# Mutational analysis of a nanobody designed against an acyl-CoA-binding protein-like target

The target was the acyl-CoA-binding protein-like sequence from *Eleutherodactylus coqui*.

Target sequence: MAEAAFQRAKELVRQLRCKPSDVVEVEFNALVKQAHLGNVNTKRPPLRELLARLEWDAWKRLEGTSQSDAMIRCINMAEELRLKDCKP

Starting nanobody (numbered sequentially, not by an antibody scheme): EVQLLESGGGLVQAGDSLRLSCAASGRSISNYLMGWFRQAPGKEREFVAAILSDGITTYYADSVKGRFTISRDNAKNTVYLQMNSLKPEDTAIYYCAAIRLPRGGYYDPLAAVRYWGQGTQVTVSS

Predicted structure:
Amino acid sequence: MAEAAFQRAKELVRQLRCKPSDVVEVEFNALVKQAHLGNVNTKRPPLRELLARLEWDAWKRLEGTSQSDAMIRCINMAEELRLKDCKP
Amino acid sequence: EVQLLESGGGLVQAGDSLRLSCAASGRSISNYLMGWFRQAPGKEREFVAAILSDGITTYYADSVKGRFTISRDNAKNTVYLQMNSLKPEDTAIYYCAAIRLPRGGYYDPLAAVRYWGQGTQVTVSS
Repeated sequence: MAEAAFQRAKELVRQLRCKPSDVVEVEFNALVKQAHLGNVNTKRPPLRELLARLEWDAWKRLEGTSQSDAMIRCINMAEELRLKDCKP
Repeated sequence: EVQLLESGGGLVQAGDSLRLSCAASGRSISNYLMGWFRQAPGKEREFVAAILSDGITTYYADSVKGRFTISRDNAKNTVYLQMNSLKPEDTAIYYCAAIRLPRGGYYDPLAAVRYWGQGTQVTVSS
């Protein structure tokens, strides 16, 4: 089912041999949040928590994406990253 | 294994401009979130600016917004901070930083600054 594939996608990305770009990491992490929790439901973190704020902003930009759509996007993105892992 | 070396600091007058550079060696920083932090005497290190590897998505502290511009040149493995309209309050040691984000949708509290530069002193006299 999509849920199992989604869990595999998260683990696949964690296990990549080569570091994906920060942009890709931010987008994937935001999609995971949207898939798990739906729309952003917390206050924007303060700037002293730069990483939390950056992740929150990316999650906010996904507002309106259904949980199932976010899950599918994670699955597709993970497969793309797997195929490109350590390639120029 | 990444070494960051800041340059371009110095003593200037209020209203002047300075451009800081952060040259990275060892490995490419093209995939890293890069940032500038500063620490004034007797104060804690504070965030100044950050830029994603796309060279477009930026964050600025309120105190520098509109005056400072962060940029990067991934081909030169270098990050810049253009500081305009400098104020005495900008006096600090400025540090370049490379930041690693968590992977796989898991936030790791240890995903913080991976590499710090040595710092460069900026002094703005009134």

All structures and binding outcomes described here were computed rather than measured.

## 1. P102->L/L110->S

The P102->L/L110->S mutant showed essentially unchanged predicted binding to the target. In CDR3, binder P102 had grazed target E25 and N29, and leucine grazed only E25. Position 110 made no consistent contact with either side chain, and binder R103 lost its hydrogen bond to the target L16 backbone. The starting design remained the running best.

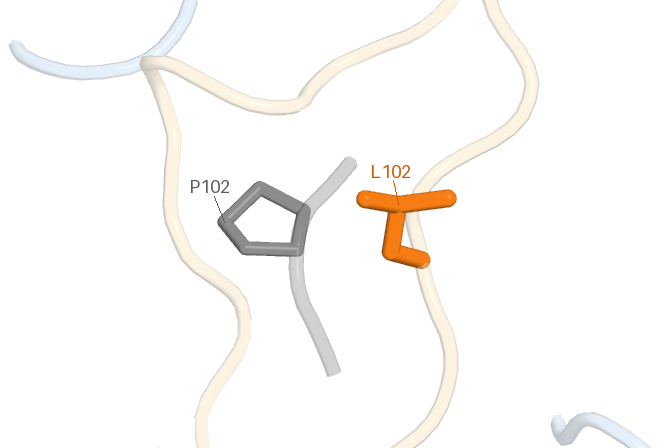
P102->L, with the old binder laid onto the new pose, the old side chain gray and the new one orange; target residues, blue in close-ups, are too distant to appear. Throughout, dashed lines are the polar contacts of just the one model drawn; the text follows the consensus of the predictions, so the two can differ.

## 2. Y106->T

The Y106->T mutation was predicted to help binding. The CDR3 tyrosine had made no lasting contact, whereas threonine lightly touched target L51. Neighboring binder Y107 gained contact with target A52, although binder R103 lost its bond to the target L16 backbone. The smaller residue may have let the loop settle against the helix bearing L51 and A52. The mutation was carried forward.

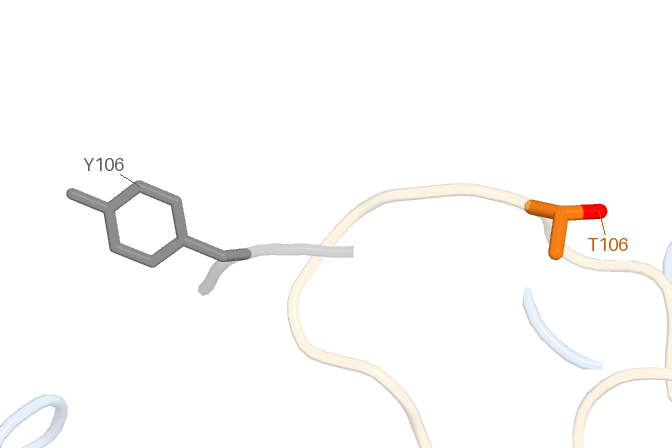
Y106->T, with the old binder laid onto the new pose and no target residue near enough to draw.

## 3. L101->Y

The predicted effect of L101->Y on binding was favorable. The CDR3 leucine had rested against target D22 and L51. Tyrosine kept the backbone hydrogen bond to target K19 but lay against E25, V26 and E55, and hydrogen-bonded to E55. A ring tipped with a hydroxyl probably suited this mixed nonpolar and acidic surface. This mutant became the running best.

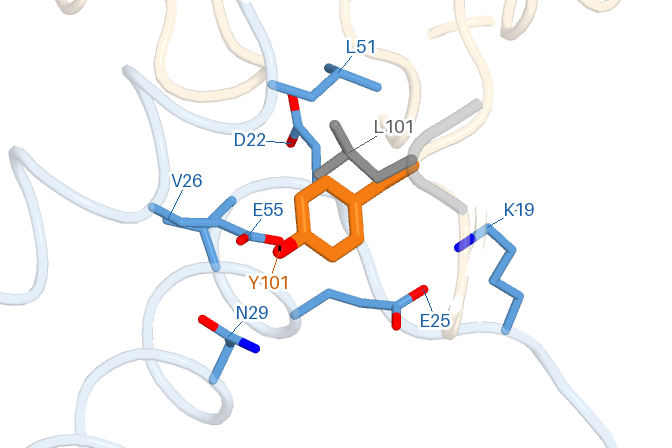
L101->Y with target K19, D22, E25, V26, L51 and E55.

## 4. D108->L

The D108->L mutant showed reduced predicted binding. Binder D108, in CDR3, had brushed target R48, whereas leucine found no stable partner. The backbone hydrogen bond between binder Y107 and target L51 also disappeared. Removing a negative charge near the arginine may have loosened this stretch of the loop. D108 was retained.

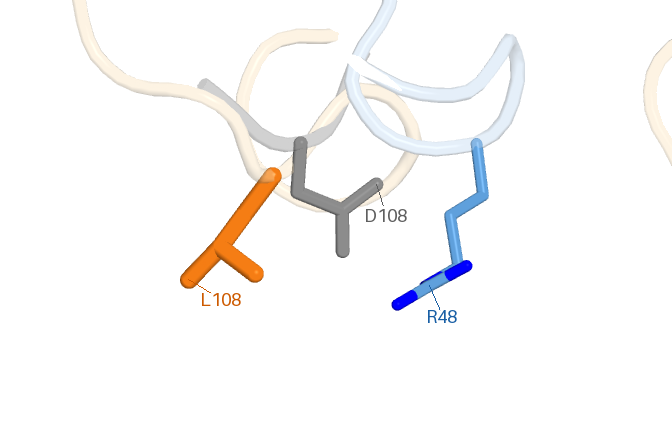
D108->L with target R48.

## 5. D54->M

The D54->M mutation was predicted to hurt binding severely. Binder D54, in CDR2, had lain against target V23. Although methionine might seem a natural partner for valine, the mutant could not be placed reliably on the target, so no new contacts were available to explain the loss. The mutation was discarded.

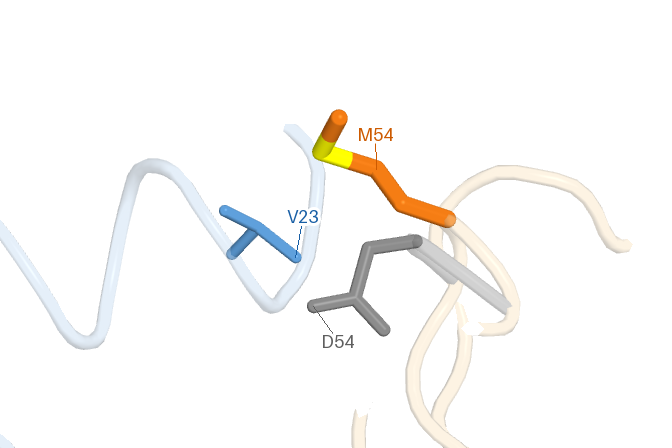
D54->M, with the mutant laid onto the earlier design's pose beside target V23.

## 6. Y107->H/D108->E

The computed effect of Y107->H/D108->E on binding was roughly null. Histidine kept the tyrosine's contacts with target E49 and A52 and its backbone hydrogen bond to L51. It gave up packing against L51 but added a backbone bond to L50. Binder E108, like the aspartate, only skimmed target R48. Gains and losses may have offset each other, and the running best stayed unchanged.

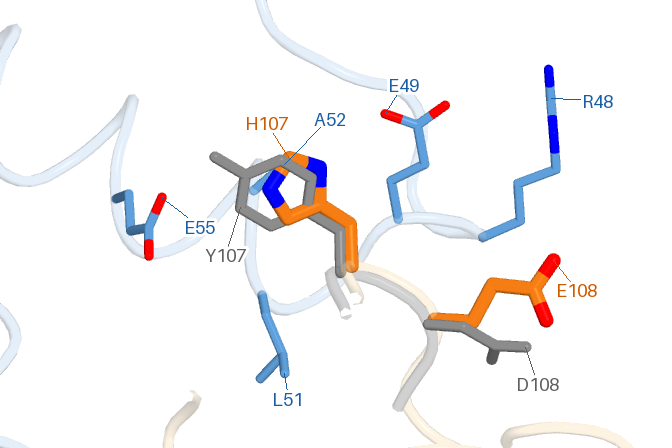
Y107->H/D108->E with target R48, E49, L51, A52 and E55.

## 7. Y59->E

The Y59->E mutant showed weaker modelled binding. Binder Y59, in CDR2, had covered target L47, L50, R53 and L54 and hydrogen-bonded to D57. Glutamate kept contact with L50 and formed salt bridges with target R44 and R53, but brought its negative charge close to D57.

Elsewhere, contact with target L54 passed from binder L52 to L33, and target L51 gained contact with binder Y101 while losing its backbone bond to Y107. The salt bridges apparently could not repay the lost aromatic packing and the charge repulsion. Y59 was retained.

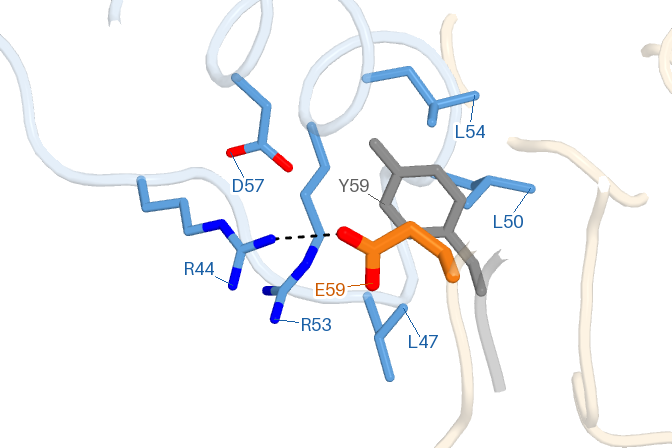
Y59->E with target R44, L47, L50, R53, L54 and D57.

## 8. P109->E

The P109->E mutation was predicted to hurt binding. The CDR3 proline had sat against target L50, whereas glutamate contacted R48. Binder Y107 lost both its backbone bond to target L51 and its contact with A52. Proline probably provided a nonpolar partner for L50 while stiffening the loop, roles that a flexible, charged residue would fill poorly. The mutation was not kept.

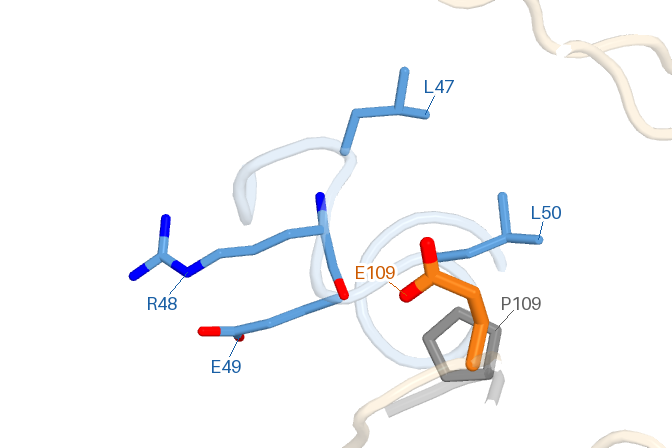
P109->E with target L47, R48, E49 and L50.

## 9. S53->I

The predicted effect of S53->I on binding was strongly unfavorable. Binder S53, in CDR2, had hydrogen-bonded to target D22 through both its backbone and its side chain. With isoleucine, no dependable arrangement of the complex emerged. Loss of the hydroxyl, added bulk or both may have disrupted the fit around D22. The running best was unchanged.

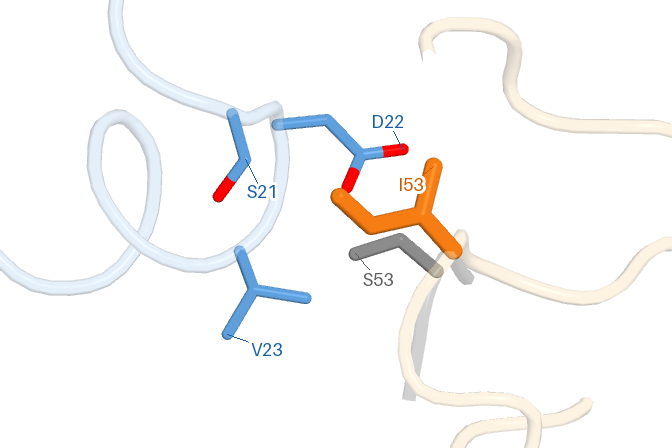
S53->I with target S21, D22 and V23.

## 10. S53->L

The S53->L mutant showed greatly reduced predicted binding, and its position on the target was likewise uncertain. Leucine branches farther from the backbone than isoleucine, but it is equally large and cannot replace the serine's side-chain hydrogen bond to target D22. Moving the branch point thus appeared to offer no relief, and S53 was retained.

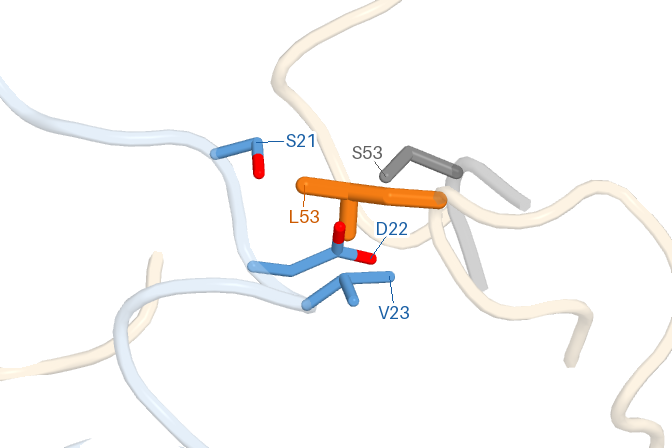
S53->L, with the mutant laid onto the earlier design's pose beside target S21, D22 and V23.

## 11. Y107->S

The Y107->S mutation was predicted to help binding. Serine gave up the tyrosine's packing against target L51 and A52, kept the E49 contact and the backbone bond to L51, and added a backbone bond to L50. Binder Y101 also reached target L54.

A small side chain may have let the CDR3 backbone fit more closely at the start of this target helix. The L50 bond was probably not the whole explanation, since it had also formed in the neutral Y107->H/D108->E mutant. Y107->S was carried forward.

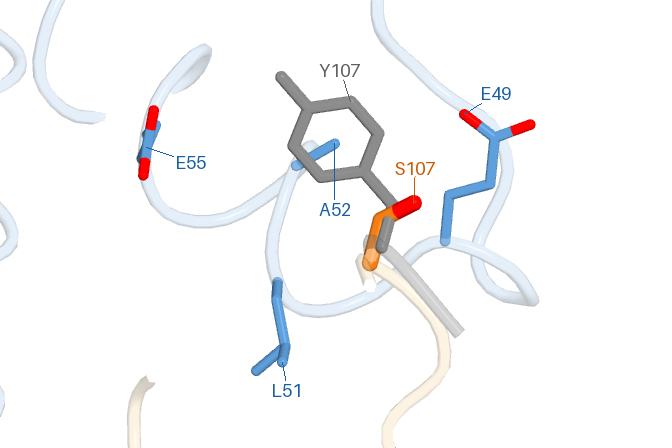
Y107->S with target E49, L51, A52 and E55.

## 12. T106->Y

The computed effect of the T106->Y reversion on binding was strongly unfavorable. Threonine had only grazed target L51, whereas tyrosine leaned on E55, and binder Y59 gained contact with target L47. However, binder S107 lost its contact with target E49 and its backbone bond to L50, and binder Y101 lost target L54. Consistent with mutant 2, a large ring here seemed to displace more useful neighbors. T106 was retained.

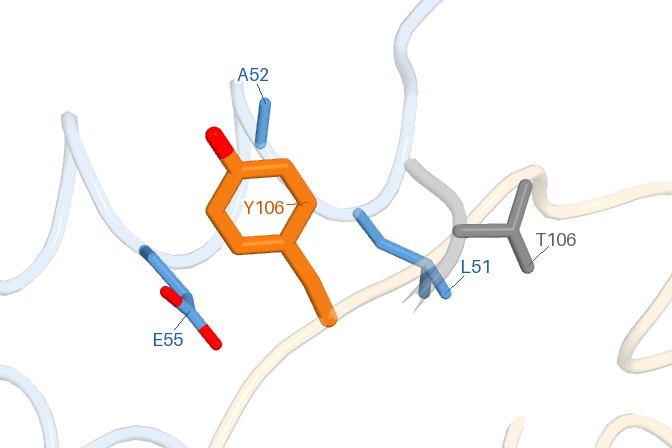
T106->Y, with the old binder laid onto the new pose beside target L51, A52 and E55.

## 13. S107->M

The S107->M mutant showed reduced modelled binding. Methionine made only glancing contact with target L51, losing the serine's E49 contact and its backbone bonds to L50 and L51. Binder Y101 also lost target L54. New contacts from binder Y59, R103 and T106 to target L47, the R14 backbone and A52, respectively, did not compensate. The long, flexible side chain may have shifted the loop out of position. The mutation was discarded.

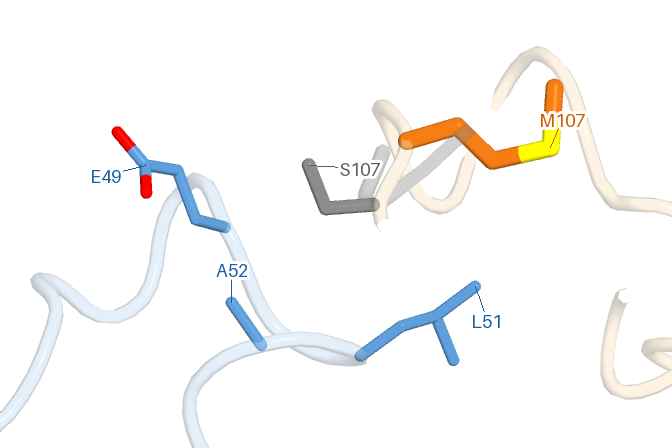
S107->M with target E49, L51 and A52.

## 14. S53->T

The S53->T mutation was predicted to hurt binding severely. Threonine preserved the serine's hydrogen bonding to target D22 and also pressed against that residue. In CDR1, however, binder N31 lost its contact with target S21 and its backbone bond to D22, and binder L33 lost its packing against D22. Together with the isoleucine and leucine mutants, this suggested a site too tight for even an extra methyl group. S53 was again retained.

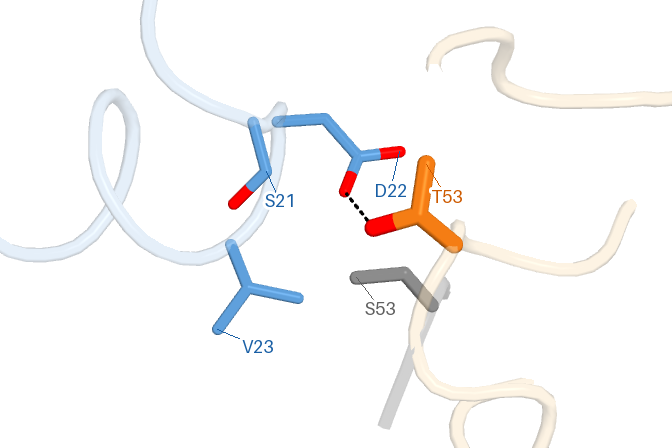
S53->T with target S21, D22 and V23.

## 15. R100->E/P102->K

The predicted effect of R100->E/P102->K on binding was favorable. In CDR3, glutamate lay against target K19, as arginine had. Lysine gave up the proline's contact with target L51 and lightly touched K19 and E55. Binder R103 gained contact with target N29, while binder Y101 lost target L54.

Better charge matching near K19 and E55 was a plausible cause, although no salt bridge appeared and neither mutation was tested alone. Both were carried forward.

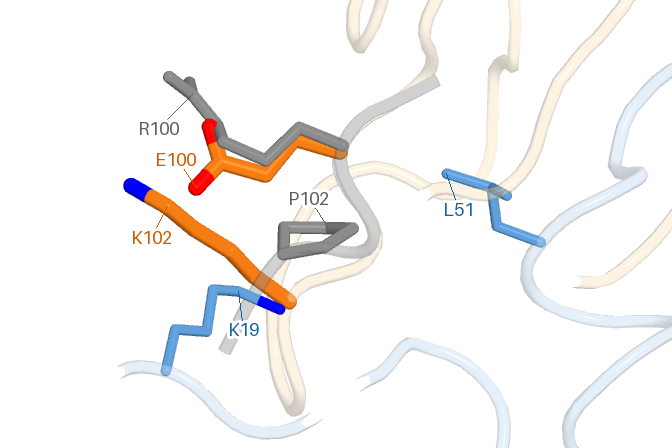
R100->E/P102->K with target K19 and L51.

## 16. A112->V

The A112->V mutant showed reduced predicted binding. The CDR3 alanine had scarcely reached target L51. Valine made fuller contact, but the backbone bond between binder S107 and L51 was lost. The added bulk may have held L51 away from the loop backbone. The mutation was not kept.

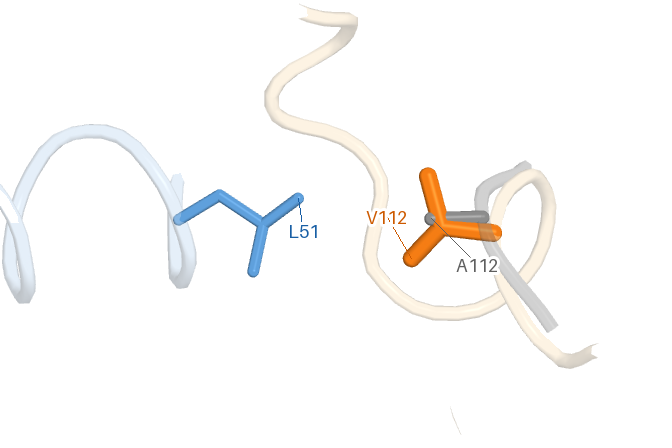
A112->V with target L51.

## 17. A112->T

The A112->T mutation was predicted to hurt binding. Like valine, threonine sat more firmly against target L51 than alanine had, and binder S107 again lost its backbone bond to that residue. Binder Y59 gained contact with target L47 without offsetting the loss. Because valine and threonine have similar shapes, branched bulk was a likelier cause than polarity. A112 was retained.

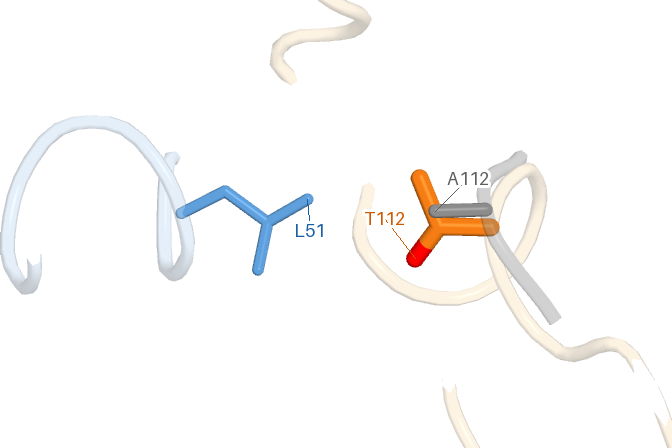
A112->T with target L51.

## Final design and target preferences

The overall best was mutant 15, which carried R100->E/L101->Y/P102->K/Y106->T/Y107->S, all in CDR3. Its predicted binding was far better than that of the starting design, and its interface was modelled with confidence.

Final sequence: EVQLLESGGGLVQAGDSLRLSCAASGRSISNYLMGWFRQAPGKEREFVAAILSDGITTYYADSVKGRFTISRDNAKNTVYLQMNSLKPEDTAIYYCAAIEYKRGGTSDPLAAVRYWGQGTQVTVSS

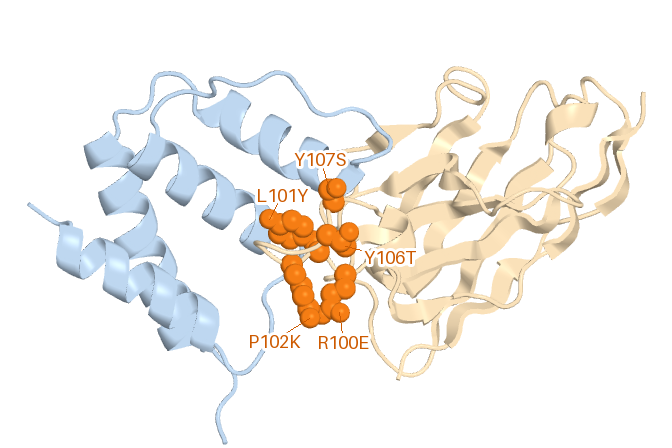
The whole final complex, with the target pale blue, the binder pale orange and side chains that differ from the start shown as orange spheres.

The predictions favored a close fit around target D22, held by hydrogen bonds from the backbones of binder N31 and L33 and from a serine at position 53, with binder L52 and D54 against target V23. They also favored aromatic and nonpolar cover for target L47, L50 and L54, supplied by binder F47, L52, Y59 and P109. Tyrosine suited binder positions 59 and 101, where it combined packing with hydrogen bonds to target D57 and E55, respectively.

In CDR3, the preferred residues at 106, 107 and 112 were small (threonine, serine and alanine), apparently allowing the backbone at 107 to bond with target L50 and L51. Binder E100 and K102 were favored as a pair near target K19 and E55, and an acidic residue suited position 108 near target R48.

The predictions argued most strongly against enlarging binder S53, placing methionine at 54 or restoring tyrosine at 106. They also disfavored glutamate at 59 or 109, methionine at 107, leucine at 108, and valine or threonine at 112, each of which cost the backbone hydrogen bond to target L51.